Scientist: What surface does this 68-residue minibinder cover? Its target is a recombinase zinc beta ribbon domain-containing protein from Caulobacteraceae.

Target: MANAAGTATPDSLTDRCGTFVATDIRIRRLLMRWGDLESDAAKNYSWFKLTRREQLESAQGQEMARIDRELSRLFREREKLLKSLPQSVATDPTAIAAKIAAAAKAIDPEDHEEVHHLLSGATRDMAAMRCPGCNQPLVTEAWIGWSTRVDQGGRV

Starting binder: MIRKLYERLKSLPPKFDNDDELEFLILSNNLKRLEGHYKKYGPVPAIIRAIKIVEKKMEEQAKKVEKK

Predicted complex (target, then binder):
Amino acid sequence: MANAAGTATPDSLTDRCGTFVATDIRIRRLLMRWGDLESDAAKNYSWFKLTRREQLESAQGQEMARIDRELSRLFREREKLLKSLPQSVATDPTAIAAKIAAAAKAIDPEDHEEVHHLLSGATRDMAAMRCPGCNQPLVTEAWIGWSTRVDQGGRV
Amino acid sequence: MIRKLYERLKSLPPKFDNDDELEFLILSNNLKRLEGHYKKYGPVPAIIRAIKIVEKKMEEQAKKVEKK
């Protein structure tokens, strides 16, 4: 434990689930930002008539290119997590709840409303449980319960 | 050089009689790009959500264009 302070340790399953959730949020924010930049460029000059080289000479074009590179990185990271998370065995209740929270975040609640509600409900049920032996909370990661609740009612 | 080009393009007369039609074109191009991401990366929820947001905006914008 302390011996790993100067050496990177593998992320826990709970941490990787949190990264997956954060990655989806960041991808959506970047997609919307990209669109806003194009809209600004198109309203201010004849953006669609410019060559790619000319577009890249503008501030909007440079930022849009940066976003494209970051999106590529994030999509690859997301795909790696999506392939590895189902294969990872959860060995404690917090890790199980984290996997369910990631699954709920992996589906669009507008397209899969009933499934999203089932997953969100299961996470909330686990967050409310206590260990029979010690009466401590079963799940110790606050973001799991909060994230699920927020997704039910809208955006945060 | 780019500043001189930018200023020349800004001085050109508008291509559209109607700002509502320009906004619809902008949204249409954004949707086309998002559909490209969908084709390339698959049914990623962030992409699907962004597409739905833009589609809703396009529906509202189409009503504005038709009312004129």

Colleague: It covers a mostly helical face and a neighbouring loop, where hydrophobic side chains lie among charged ones. Structures and binding changes alike are computed rather than measured.

Scientist: Does the binder lose or gain affinity with Ile26→Tyr/Arg49→Tyr?

Colleague: Predicted affinity falls sharply. Ile26, in helix 2, rests against target Ser39, Ala42 and Phe48, while Arg49, in helix 3, only grazes the target. The variant has no reliable placement, so neither mutation can be singled out.

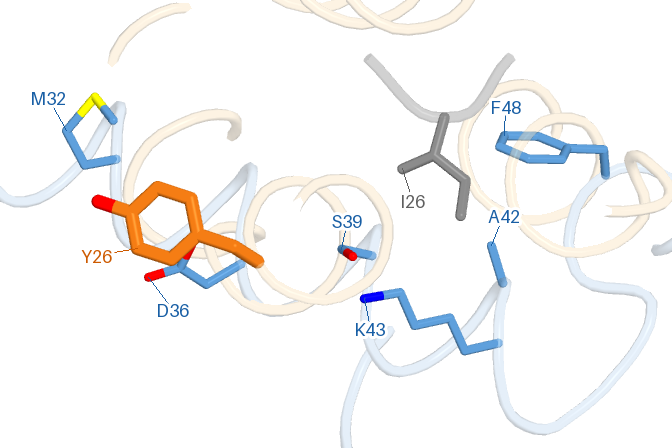
Ile26→Tyr overlaid on the earlier pose near target Ala42 and Phe48, with the old side chain gray, the new orange and target residues blue. In every panel, a dashed line is a polar contact in that particular model; the text follows the consensus of the predictions, so the two can differ.

Scientist: Does Ile2→Ala/Val44→Leu sacrifice binding strength?

Colleague: Yes, predicted strength drops greatly. Ile2, in helix 1, is peripheral, but loop residue Val44 sits against target Phe75 and Arg78. Leucine may fit poorly there, though no dependable complex emerges to show it.

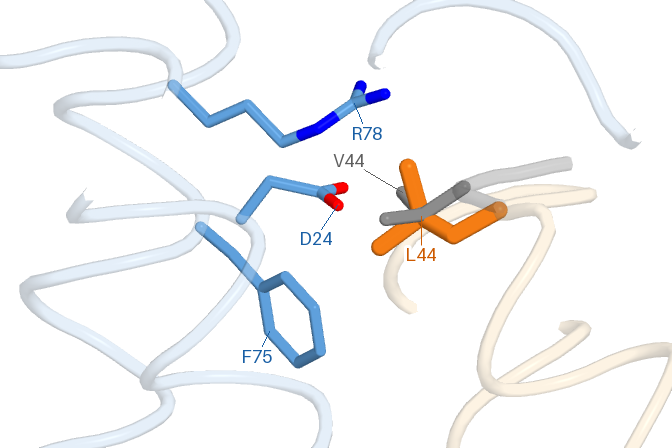
Val44→Leu near target Phe75 and Arg78.

Scientist: True or false: Lys52→Arg would boost affinity.

Colleague: True, predicted affinity rises, making this the running best. In helix 3, Lys52 forms a salt bridge with target Asp111; arginine also reaches Asp108 and Glu110. Its broad guanidinium group probably suits this acidic loop.

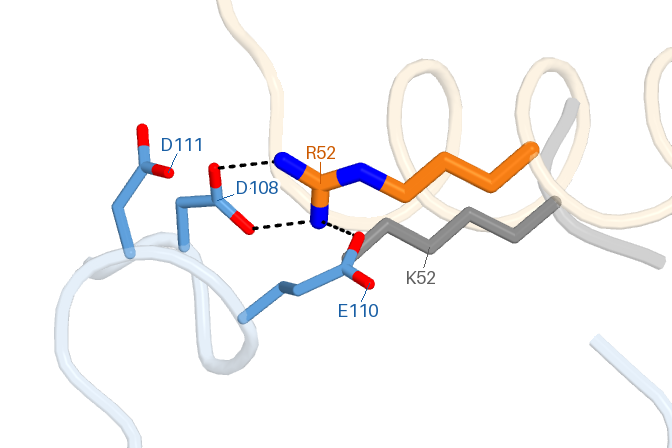
Lys52→Arg beside target Asp108, Glu110 and Asp111.

Scientist: Is Val44→Ala likely to make the binder stickier?

Colleague: No, it is predicted to be far less sticky, and its placement is uncertain. Alanine probably leaves too little side chain against target Phe75 and Arg78.

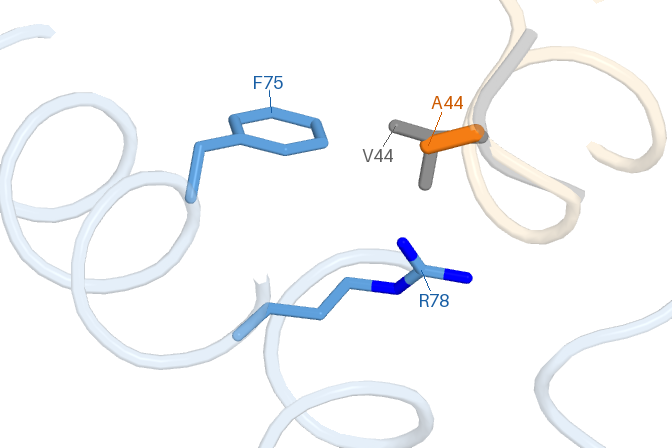
Val44→Ala beside target Phe75 and Arg78.

Scientist: Does His37→Tyr/Arg49→Gln outperform the running best?

Colleague: Yes, in predicted binding, so both mutations carry forward. His37, in helix 2, hardly engages, whereas tyrosine hydrogen-bonds to target Asp68 and lies against Leu71 and Phe75. In the running best, binder Arg49 pairs with target Asp151 but sits near positively charged Arg28; glutamine instead hydrogen-bonds to Arg28 and touches Pro109. Better packing, reduced repulsion or both could contribute.

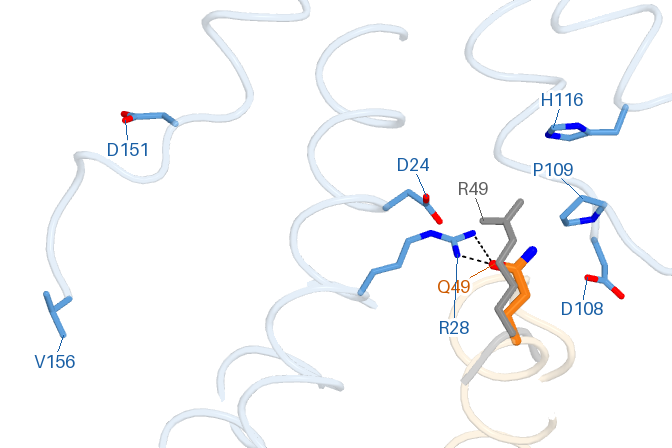
Arg49→Gln among target Arg28, Pro109 and Asp151.

Scientist: Is the Ala50→Arg/Lys67→Ala variant stronger or weaker?

Colleague: Neither; predicted binding is about level, so the running best stands. In helix 3, Arg50 adds packing against target Leu31 and Met32 without evident net benefit, while binder position 67 has no lasting contact either way.

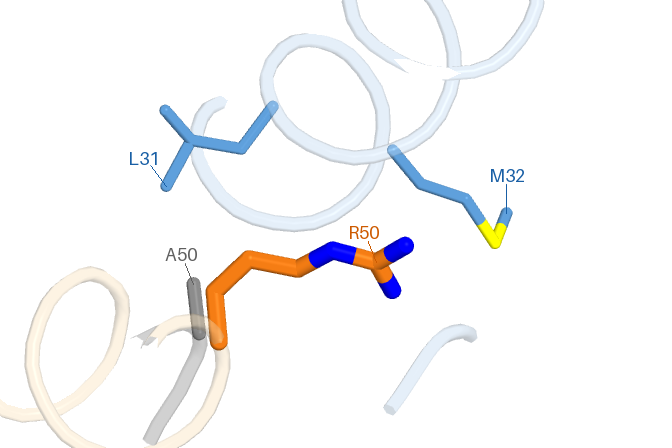
Ala50→Arg beside target Leu31 and Met32.

Scientist: Does Pro13→Gly/Ile53→Lys lose or gain affinity?

Colleague: It gains predicted affinity and becomes the running best. Neither position, in a loop and helix 3 respectively, steadily touches the target before or after. Elsewhere, binder Leu22 gains packing against target Ala42 and Lys43, and binder Glu23 forms a salt bridge with that lysine. The effect may be indirect; its cause is unclear.

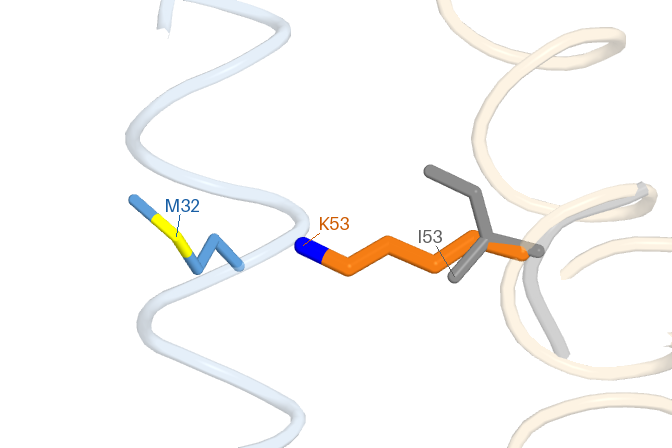
Ile53→Lys with target Met32.

Scientist: Does Leu25→Trp/Arg33→Val sacrifice strength?

Colleague: Yes, the predicted loss is large. In helix 2, Val33 still meets target Trp34 but lacks arginine's salt bridge to Asp68, while binder Trp25 stays against target Phe48. The binder's Glu23 bridge also disappears. Lost charge pairing or added bulk could be responsible.

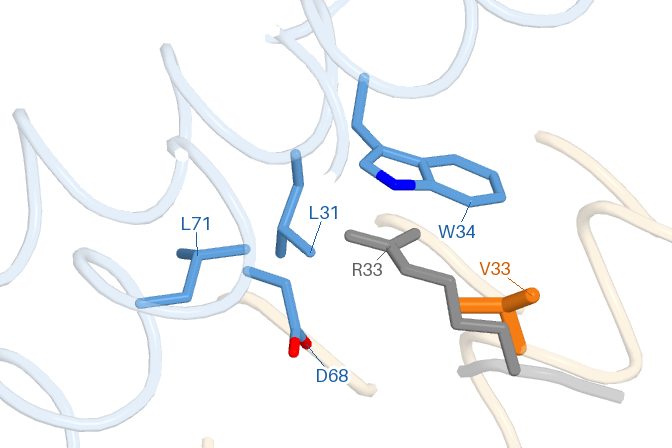
Arg33→Val near target Trp34 and Asp68.

Scientist: True or false: Pro45→Ala would raise affinity.

Colleague: False; predicted affinity plunges. Pro45, at the start of helix 3, nestles against target Ala106, Ile107 and Asp108. Alanine keeps no steady contact and the binder shifts, suggesting that proline's rigid ring helps seat it.

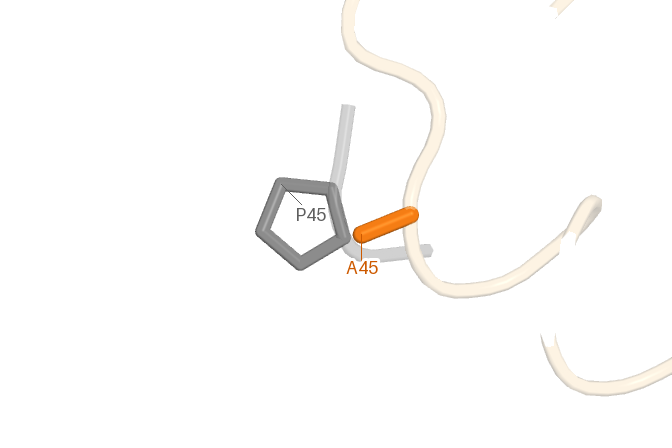
Pro45→Ala, with the old binder overlaid on the new pose.

Scientist: Is Ile48→Lys/Gln49→Trp likely to be stickier?

Colleague: No, it is modelled as much less sticky. In helix 3, Lys48 trades packing against target Asp108 for salt bridges with Asp108 and Asp111. Binder Trp49 loses glutamine's hold on target Arg28 and Pro109, and the binder moves. The new bridges apparently cannot compensate.

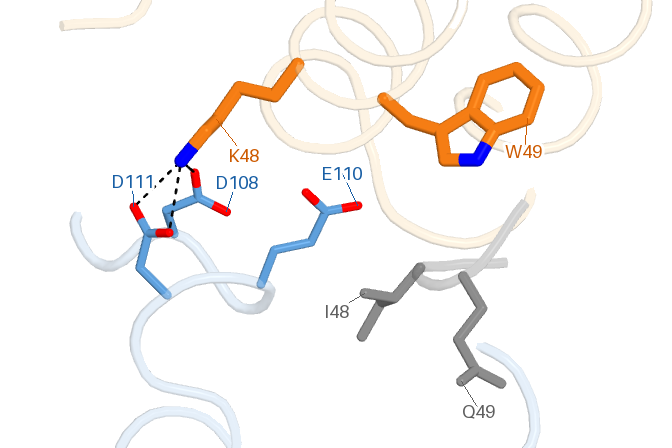
Ile48→Lys/Gln49→Trp near target Asp108, Glu110 and Asp111, with the old binder overlaid on the new pose.

Scientist: Does Leu25→Asn/Ala46→Tyr outperform the running best?

Colleague: No, its predicted binding is far poorer. Ala46, in helix 3, fits against target Ile27 and Arg28; tyrosine meets Arg28 and Leu31 instead. Binder Asn25 still touches target Phe48, but binder Asn29 loses its hydrogen bond to target Glu38. Crowding at 46 or polarity at 25 could explain this.

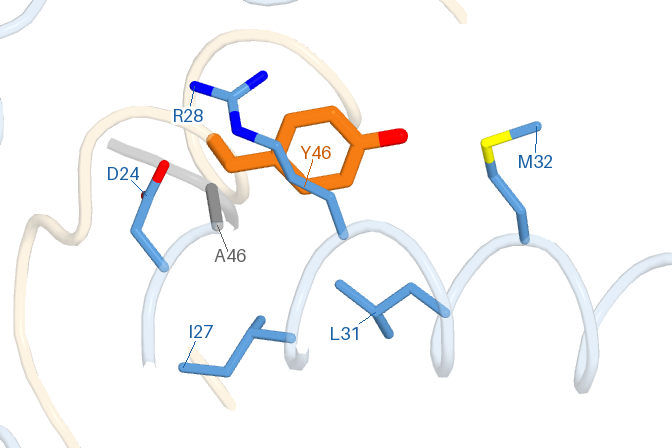
Ala46→Tyr among target Ile27, Arg28 and Leu31.

Scientist: Is Glu23→Ile/Gln49→Arg stronger or weaker?

Colleague: Much weaker in the prediction, with no trustworthy bound arrangement. It removes helix 2's salt bridge to target Lys43 and returns a positive charge to the position facing target Arg28. Either could hurt.

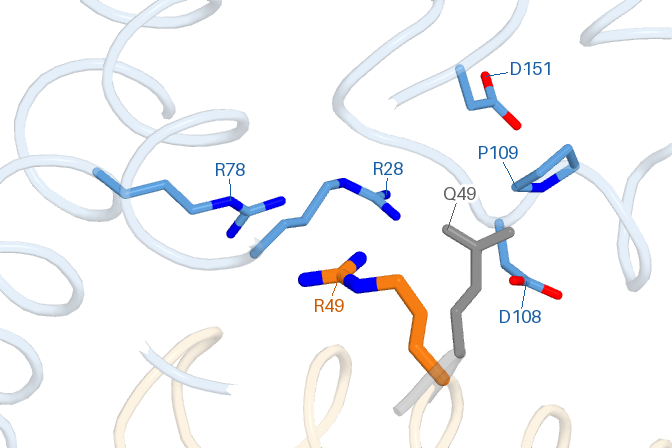
Gln49→Arg overlaid on the earlier pose near target Arg28, Pro109 and Asp151.

Scientist: Does Pro45→Leu lose or gain affinity?

Colleague: It loses predicted affinity heavily. Leucine only brushes target Arg78, Lys105 and Ile107, giving up proline's close fit. Shape seems to matter here beyond hydrophobicity.

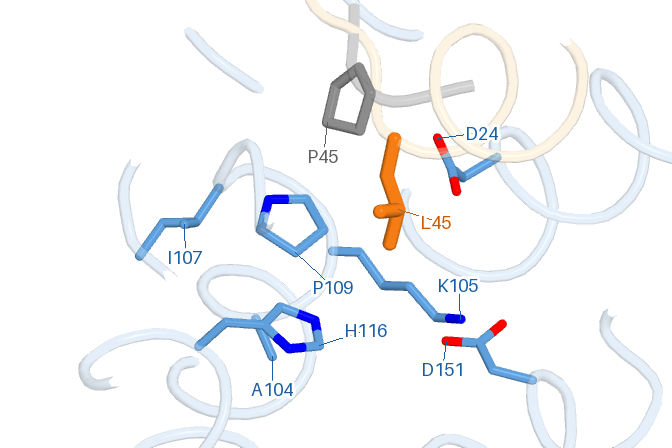
Pro45→Leu near target Lys105 and Ile107.

Scientist: Does Leu25→Tyr sacrifice strength?

Colleague: Yes, predicted strength declines. Tyrosine still meets target Phe48, but binder Leu22 loses target Ala42 and Phe48, and binder Asn29 loses its hydrogen bond. The larger ring may unsettle its neighbours.

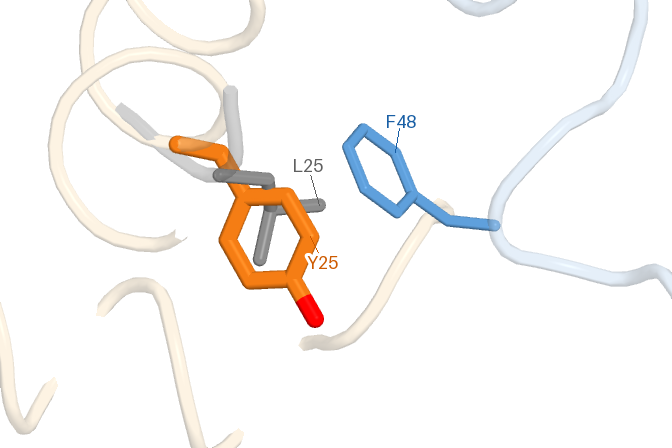
Leu25→Tyr beside target Phe48.

Scientist: True or false: Pro45→Gly/Ile48→Tyr would boost affinity.

Colleague: False; computed affinity falls steeply, and the binder cannot be placed reliably. Glycine removes the ring that meets target Ala106 and Ile107, while tyrosine adds bulk where isoleucine meets Asp108. This trial cannot separate their effects.

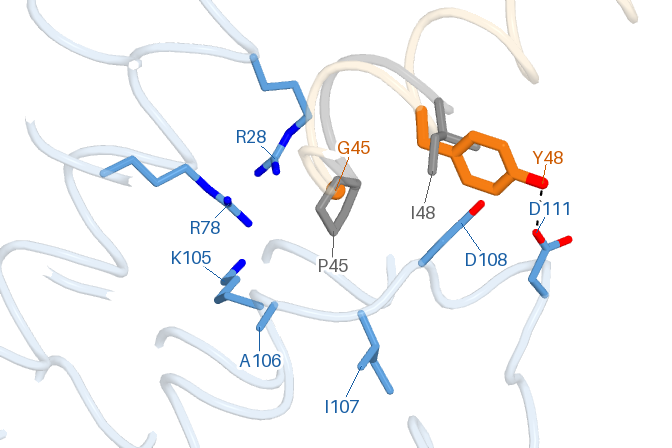
Pro45→Gly/Ile48→Tyr near target Ala106, Ile107 and Asp108.

Scientist: Is Tyr37→Leu/Val44→Glu likely to be stickier?

Colleague: No, it is expected to be far less sticky. Binder Leu37 loses tyrosine's contacts with target Asp68, Leu71 and Phe75. Binder Glu44 keeps valine's packing partners and adds a salt bridge to target Arg78. The lost ring, or a charge beside hydrophobic Phe75, may outweigh that bridge.

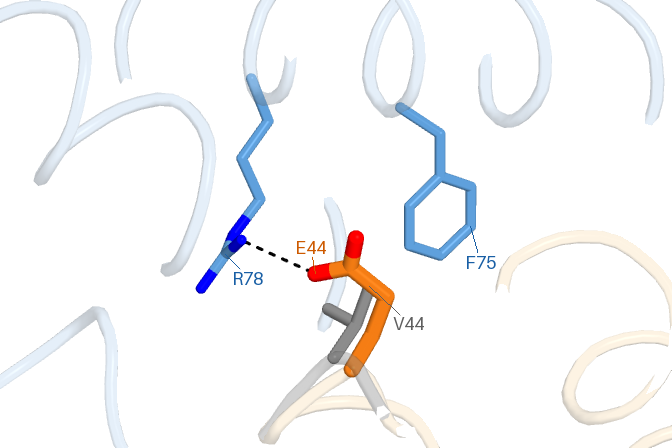
Val44→Glu beside target Phe75 and Arg78.

Scientist: Does Ile48→Arg outperform the running best?

Colleague: No, it is predicted to underperform. Arginine replaces packing against target Asp108 with salt bridges to Asp108 and Asp111, while binder Ala46 loses target Ile27. Binder Arg52 already engages those acids, so more positive charge may not repay the lost packing.

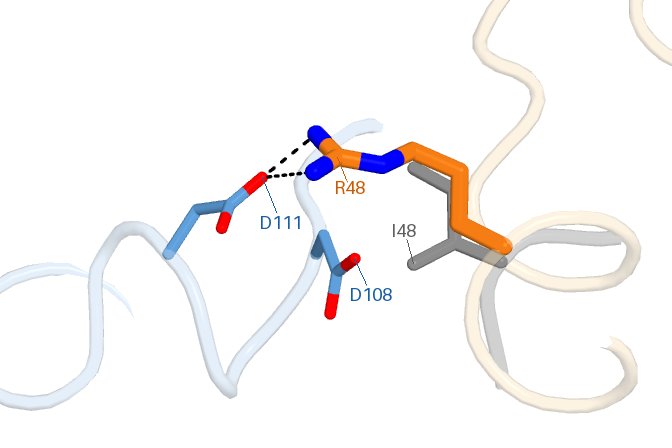
Ile48→Arg beside target Asp108 and Asp111.

Scientist: Which design is best overall?

Colleague: The one carrying Pro13→Gly/His37→Tyr/Arg49→Gln/Lys52→Arg/Ile53→Lys. Its predicted binding is far better than the starting design's, and its interface is confidently modelled.

Final binder: MIRKLYERLKSLGPKFDNDDELEFLILSNNLKRLEGYYKKYGPVPAIIQAIRKVEKKMEEQAKKVEKK

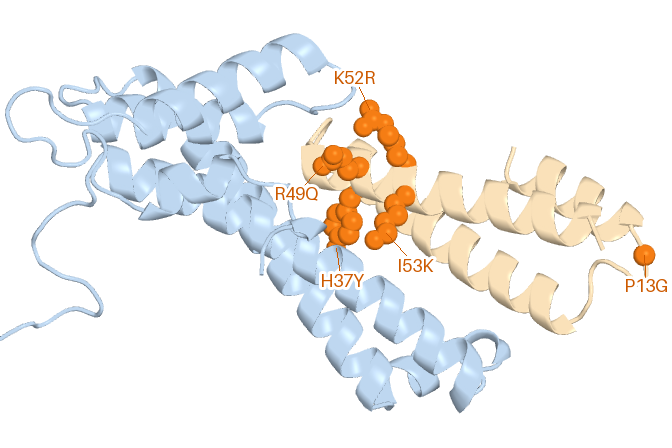
The final complex, with the target pale blue, the binder pale orange and side chains that differ from the start as orange spheres.

Scientist: What does this target want from a binder?

Colleague: Along binder helix 2, the predictions favor aliphatic Leu22, Leu25 and Ile26 around target Phe48, and aromatic Tyr37 and Tyr41 against target Phe75. Binder Glu23, Asn29 and Arg33 supply polar partners for target Lys43, Glu38 and Asp68, respectively.

Around the start of helix 3, they favor close nonpolar fits from Val44, Pro45, Ala46, Ile47 and Ile48, followed by neutral Gln49 beside target Arg28 and binder Arg52 at the acidic loop. Tyr37 and Gln49 improve the design as a pair, as do Gly13 and Lys53, so individual credit remains uncertain.

They argue against shrinking binder Val44, replacing Pro45, putting an aromatic ring at 25 or adding positive charge at 48. Here, an extra salt bridge appears worthwhile only when the surrounding packing survives.